Scientist: The starting design is a 64-residue minibinder against a DUF1987 domain-containing protein from a Bacteroidota bacterium.

Target: MEALIIDPTRTTPLIHLDPDNGRLELSGISRPEDVRTFYYPVLEWISRFADELETSASLYTSDNPLTLNLRFTYFNSSSAKFLFDILSSFNEIHLSGIPVRVNWMYNEEDEDVYEAGKELSEMLEMPFEYMAVP

Starting design: MSENEEARDFLRFVQAAARRKGIDDVEEFYSEAGEELYEDFEEFLEERSEDEIREFFDEEERRR

The two are predicted to dock like this:
Amino acid sequence: MEALIIDPTRTTPLIHLDPDNGRLELSGISRPEDVRTFYYPVLEWISRFADELETSASLYTSDNPLTLNLRFTYFNSSSAKFLFDILSSFNEIHLSGIPVRVNWMYNEEDEDVYEAGKELSEMLEMPFEYMAVP
Amino acid sequence: MSENEEARDFLRFVQAAARRKGIDDVEEFYSEAGEELYEDFEEFLEERSEDEIREFFDEEERRR
């Protein structure tokens, strides 16, 4: 499957979705001018990836799960909806029987980012691994 | 006051809205009404002072 790679800007995050190289990452700052235009290609990519997992699911085990890395320094409320949808898509993959791990990385001084991760985890009933970064 | 306070408060606002409607499935609630909830949250913020917003979320925390 072709990777989706979007370089970061001052208002949009880095998107690096490349499962062949073991990298699924969203990071940085998210306050897009048009949040739908930015995130819909990401959601469409994830939908296609989920379909392809029917033929490649055996690559992922409890010891080597499908791993999503999230390292936001800021995201606004409109971005939160799309982040919720992204995580919901990975939760559906997990509920289908594929081991999934979500790493929620945050600057250790940003308690609000940590707490936002906890709120998303509660809303989705999906556990995250929380990782403070100096 | 961090730049990320608003996103956290929005997610708490969504959960509070579900709780007040007696809705157990927050994921389905948010998926169906997400954009309306964003507009409701913006109105909620426009109508309230910082002290009133803090008091609202303090009260909601006690209800969890």

How does it sit?

Colleague: Its first helix runs from the target's Y74 and F75 across A116 to M123, with binder L11 in the middle and R8 and R12 pairing with target carboxylates. The second helix covers target S77, K81 and F84, and the binder's terminal R64 reaches target E119 and E122. All structures and binding outcomes here are predictions, with no measured affinities behind them.

Scientist: What happens with R8->K in the first helix and F41->V in the second?

Colleague: Predicted affinity is far lower. Binder R8 forms salt bridges with target D112 and E115, while F41 only grazes target S77. The variant has no reliable pose, and either replacement could be responsible.

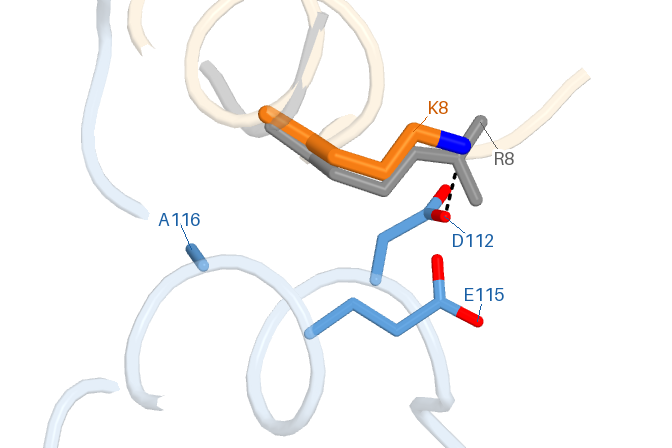
R8->K near target D112, E115 and A116, with the old side chain gray, the new one orange and target residues blue. In every panel, a dashed line is a polar contact in that particular model; only those that persist from model to model count as bonds in the text.

Scientist: And L11->I with V14->N, both in the first helix?

Colleague: The pair is predicted to weaken binding greatly. Binder L11 lies against target A116, E119, L120 and M123, and V14 also touches M123. No dependable pose emerges, perhaps because a reshaped side chain and a polar amide fit this largely nonpolar patch poorly.

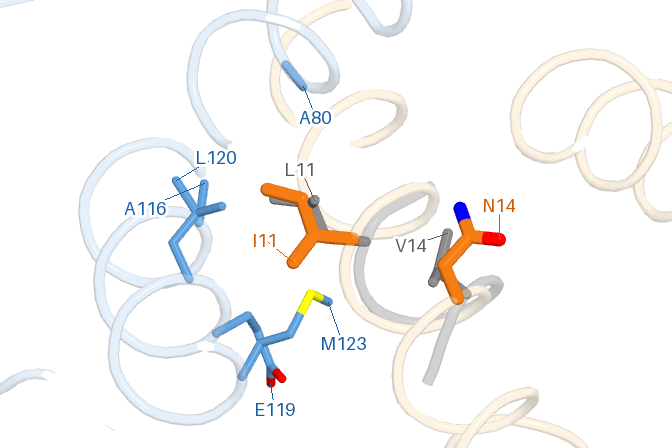
L11->I and V14->N near target A80, A116, E119, L120 and M123.

Scientist: What about R8->N alone?

Colleague: It is predicted to be deleterious. The pose becomes uncertain, and a short, neutral asparagine presumably cannot replace arginine's salt bridges to target D112 and E115 or its packing on A116.

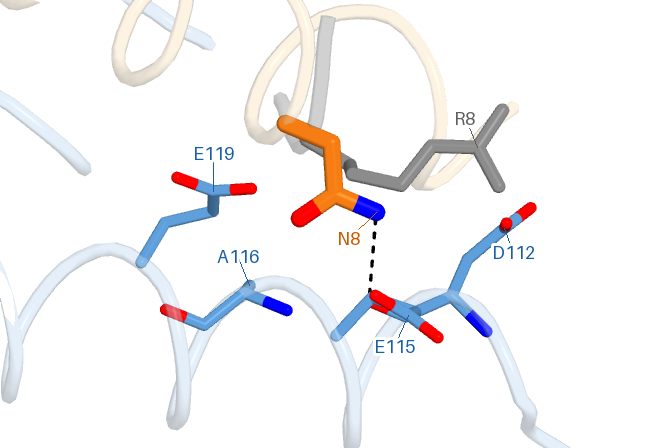
R8->N near target D112, E115, A116 and E119.

Scientist: And L11->I by itself?

Colleague: This variant is expected to be a weaker binder, again without a settled pose. Isoleucine is just as hydrophobic but branches nearer the backbone, so the patch around target A116 and L120 seems sensitive to shape.

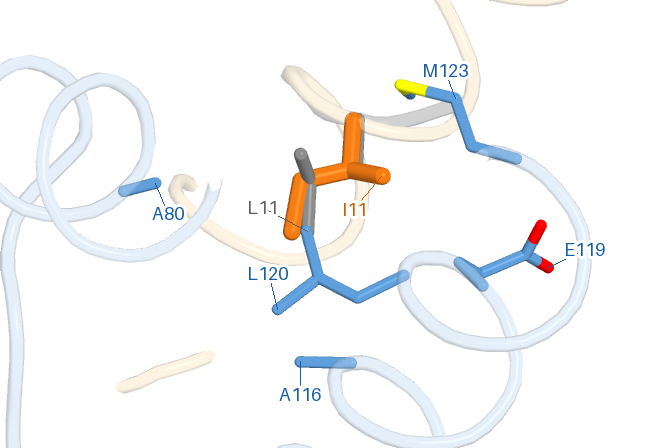
L11->I near target A80, A116, E119, L120 and M123.

Scientist: How does E6->M in the first helix fare?

Colleague: It is predicted to be neutral, so the starting design remains the parent. The glutamate only brushes target S77. The variant makes a hydrogen bond there through its backbone, which needs no particular side chain.

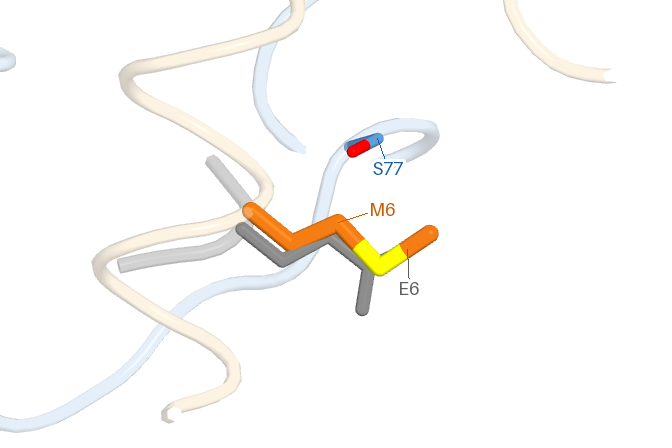
E6->M near target S77.

Scientist: What do N4->T and Q15->F do in that helix?

Colleague: Together they are predicted to strengthen binding, and this variant becomes the parent. T4 keeps the packing on target Y74, D112 and V113 but loses asparagine's hydrogen bonds to the T73 and F75 backbone. F15 gives up a hydrogen bond to target E119 and lies against E122 and M123. Binder A7 also gains contact with target N76, and binder S31 with F84. An aromatic ring plausibly suits the methionine, but neither replacement can be credited alone.

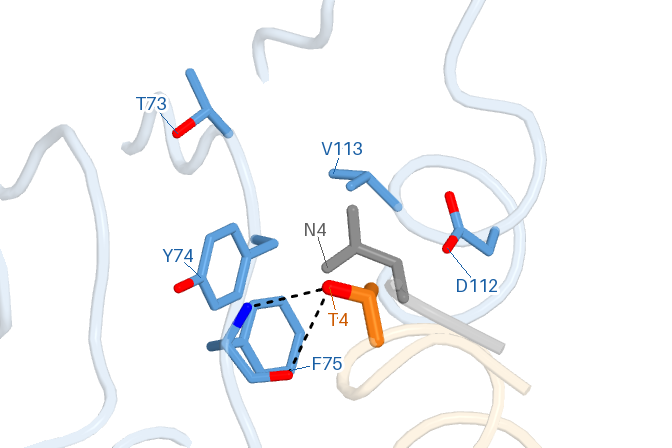
N4->T near target T73, Y74, F75, D112 and V113.

Scientist: What about E3->D, near the binder's N-terminus?

Colleague: Predicted affinity is lower. Both side chains rest on target Y74 and N76. The distant contact between binder S31 and target F84 disappears, but the local contacts offer no explanation.

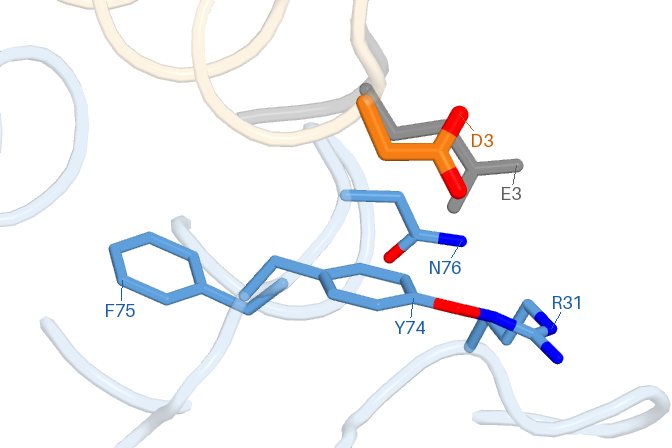
E3->D near target R31, Y74, F75 and N76.

Scientist: And L11->E?

Colleague: It is predicted to be strongly deleterious, and no convincing pose remains. A carboxylate would be partly buried against target A116 and L120, next to the like-charged E119. With the isoleucine result, this suggests the site needs both leucine's nonpolar character and its shape.

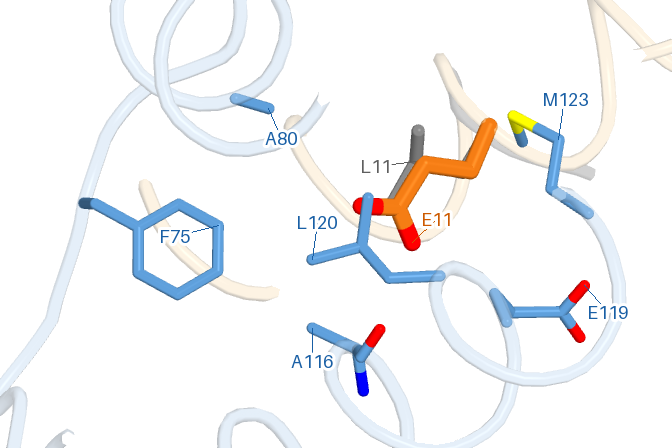
L11->E near target F75, A80, A116, E119, L120 and M123.

Scientist: What does Y30->M do in the second helix?

Colleague: It is predicted to be beneficial and is carried forward. Methionine touches the same target residues as tyrosine, K81, F84 and M123, while binder S31 loses contact with F84. The flexible chain may fit better than a rigid ring, though the contacts don't establish that.

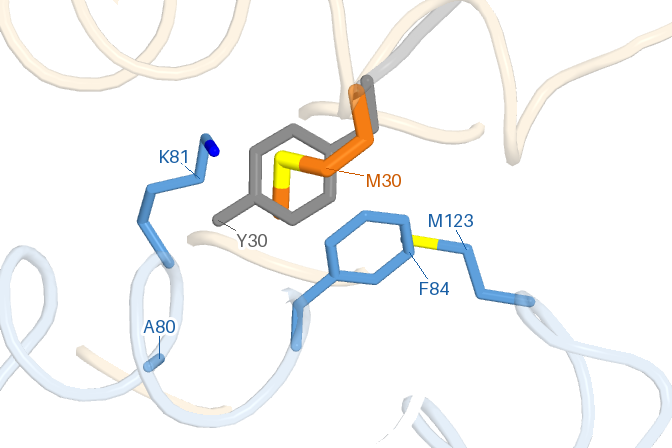
Y30->M near target A80, K81, F84 and M123.

Scientist: And E27->F, a turn earlier?

Colleague: That is expected to be a much weaker binder. The glutamate lies against target F84 and L124, which might seem to invite phenylalanine, yet the variant cannot be placed reliably. The ring may be too bulky there.

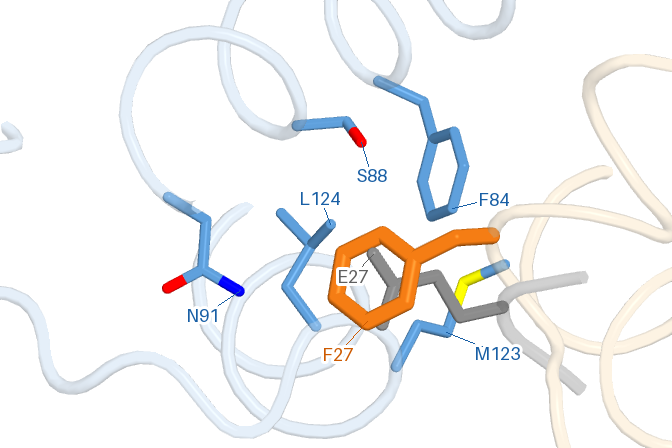
E27->F near target F84, S88, N91, M123 and L124.

Scientist: What about F15->R?

Colleague: Predicted affinity is much lower. Arginine adds salt bridges to target E119 and E122 and still touches M123, and binder L11 gains target A80. However, binder V26 and M30 both lose contact with M123. The new charge pairs apparently cannot make up for looser packing around that methionine.

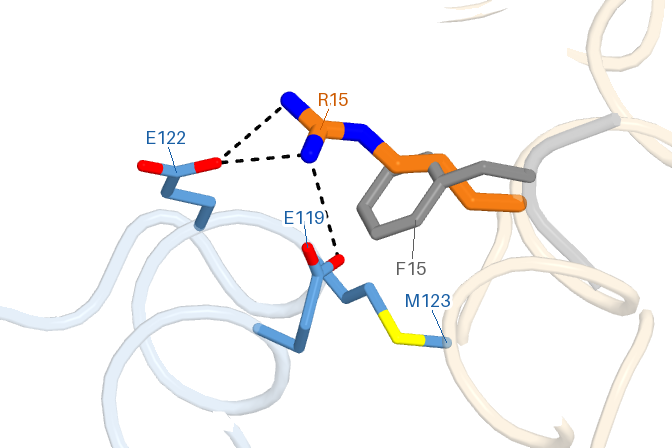
F15->R near target E119, E122 and M123.

Scientist: How about M30->Y with Y38->D, both in the second helix?

Colleague: The combination is predicted to weaken binding sharply. In the parent, M30 contacts target K81, F84 and M123, and Y38 covers target S78 and K81. The variant has no trustworthy pose. Earlier designs accommodate Y30, so I suspect the loss of the ring at 38, but that replacement is not isolated.

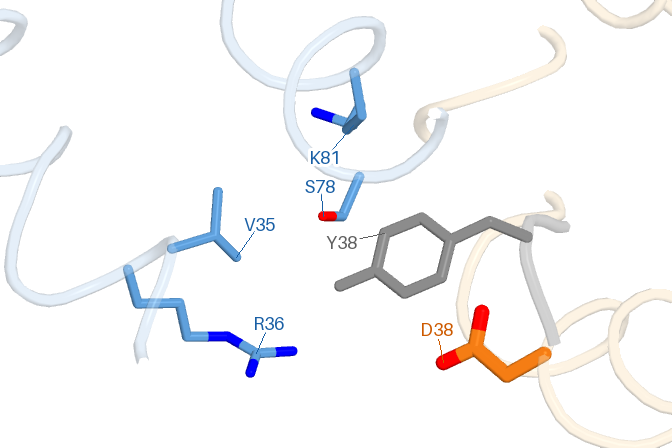
Y38->D near target V35, R36, S78 and K81, with the variant laid onto the parent's pose.

Scientist: And R64->Y, at the C-terminus?

Colleague: It is predicted to be deleterious. Arginine pairs with target E119 and E122, whereas tyrosine makes no lasting contact. The positive charge probably helps tether the binder's tail.

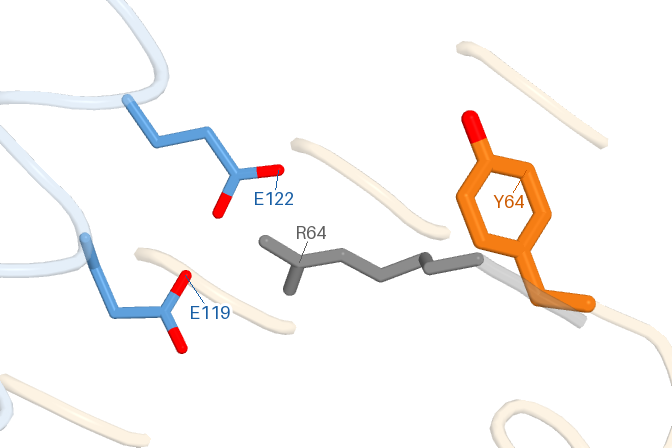
R64->Y near target E119 and E122.

Scientist: What happens when E3->D is combined with E27->K?

Colleague: Predicted affinity is higher, and both replacements enter the parent. D3 loses a hydrogen bond to target Y74 but packs against Y74 and N76. K27 keeps the contacts with target F84 and L124, and its positive charge may suit this acidic target. E3->D alone is predicted to be deleterious, which points toward lysine, although that comparison uses an earlier parent.

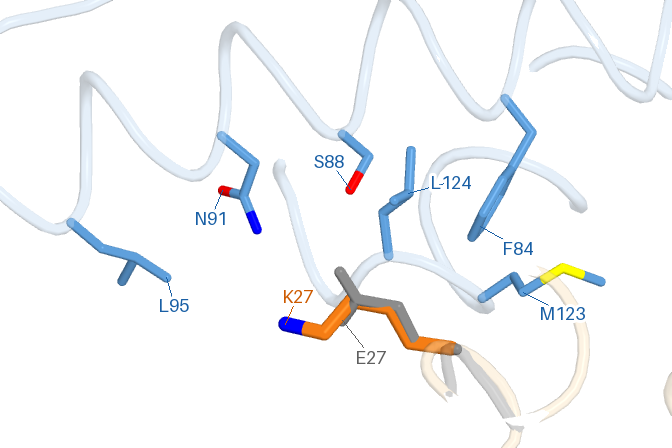
E27->K near target F84, S88, N91, L95, M123 and L124.

Scientist: And Y38->H?

Colleague: This is expected to be a stronger binder, and it becomes the parent. Tyrosine rests on target S77, S78 and K81. Histidine gives up K81 but stays against both serines, hydrogen bonding to S77 and the backbone of S78. A compact polar ring seems well matched to them.

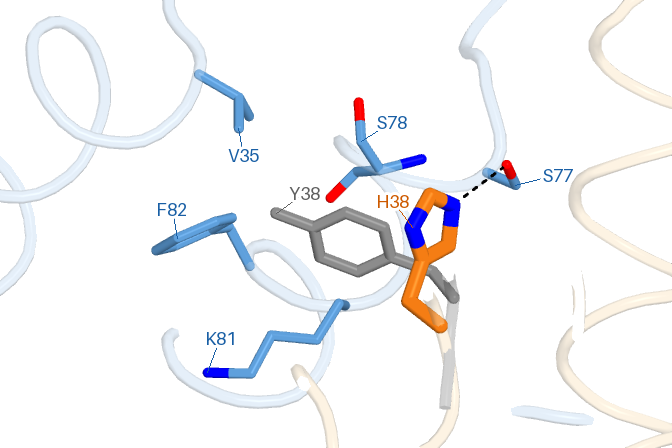
Y38->H near target V35, S77, S78, K81 and F82.

Scientist: What about E35->D and E36->Q in the same helix?

Colleague: The pair is predicted to be neutral and is not kept. D35 preserves the salt bridge to target R36 but no longer touches K81. Neither residue at binder position 36 steadily contacts the target.

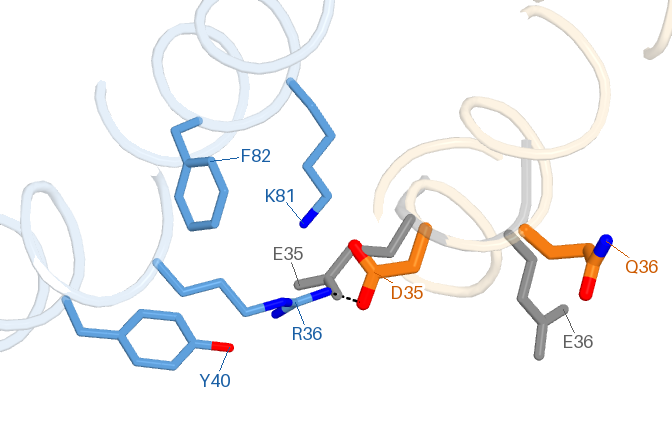
E35->D and E36->Q near target R36, Y40, K81 and F82.

Scientist: And E61->D, in the third helix?

Colleague: Predicted affinity is far lower. Neither residue has a steady target contact, so the interface doesn't explain it. Aspartate is a poorer helix former and might unsettle the segment leading to binder R64, but that is conjecture.

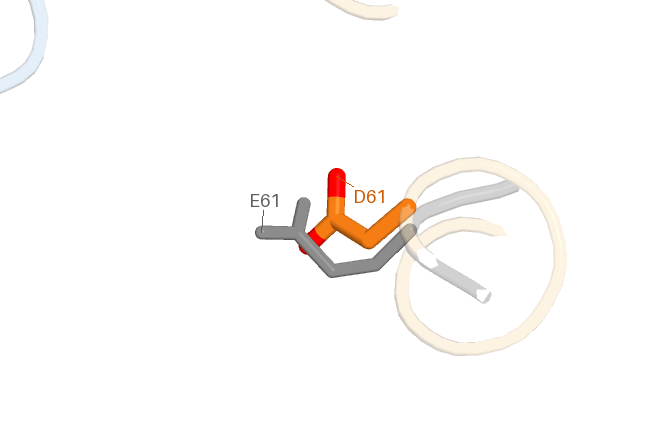
E61->D, with no target residue close enough to be drawn.

Scientist: How do S2->G and R62->A, at opposite ends of the binder, fare?

Colleague: They are predicted to be strongly deleterious together. G2 loses serine's faint contact with target D112, and position 62 has no steady contact either way. Elsewhere, binder F10, K27 and M30 lose target K81, L124 and M123 respectively, while binder E5, L11 and V26 gain target D112, A80 and F84. The binder may be shifting, though which replacement drives that is unclear.

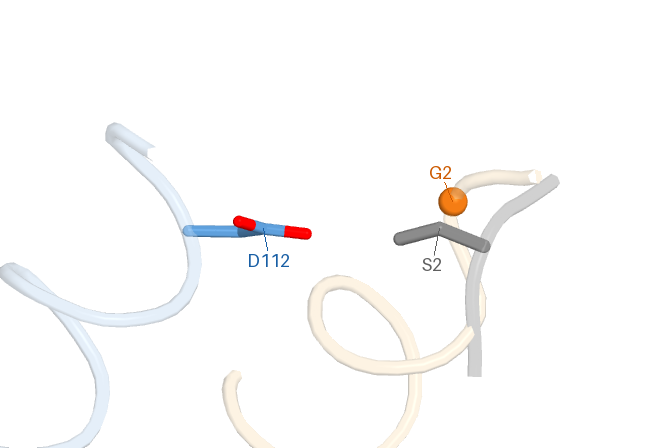
S2->G near target D112.

Scientist: And S31->L in the second helix?

Colleague: Predicted affinity is about the same, so the parent stays. Serine skims target F84 and S88. Leucine packs against F84, but binder M30 loses target K81, and the effects may cancel.

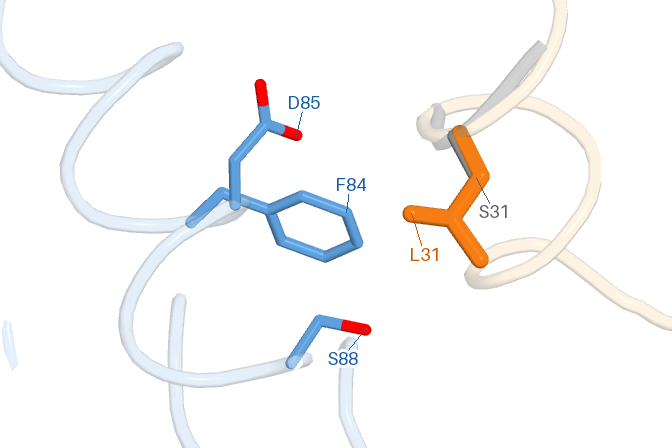
S31->L near target F84, D85 and S88.

Scientist: Which design is best overall?

Colleague: The one carrying E3->D, N4->T, Q15->F, E27->K, Y30->M and Y38->H. Its modelled interface is confident, and it is expected to be a much stronger binder than the starting design.

Final design: MSDTEEARDFLRFVFAAARRKGIDDVKEFMSEAGEELHEDFEEFLEERSEDEIREFFDEEERRR

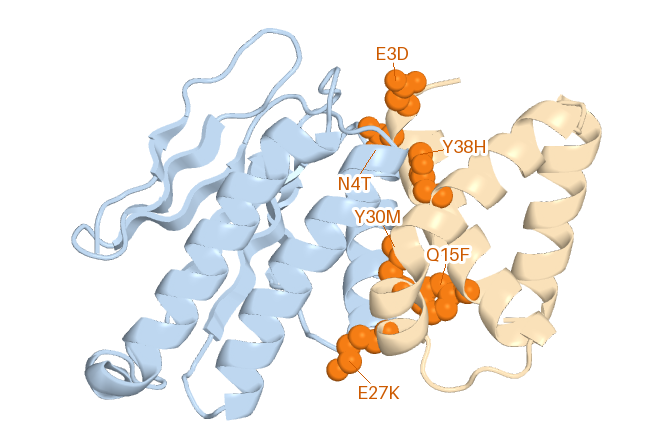
The final complex, with the target pale blue, the binder pale orange and side chains that differ from the start as orange spheres.

Scientist: So what does this target want from a binder?

Colleague: The predictions favor nonpolar packing around target A116, L120, M123 and F84, supplied by binder L11, V14, F15, V26 and M30, with a long, flexible side chain such as lysine at 27. Around that core, they favor arginines at binder positions 8, 12 and 64, facing target D112, E115, E119 and E122, although R12 is never varied. Histidine at 38 suits target S77 and S78, and an acidic residue at 35 pairs with target R36.

They disfavor isoleucine or glutamate at 11, phenylalanine at 27, losing the arginine at 8 or 64, and trading the ring at 15 for salt bridges. Even the binder's ends call for care, since a replacement as mild as E61->D is predicted to weaken binding greatly without any steady contact with the target.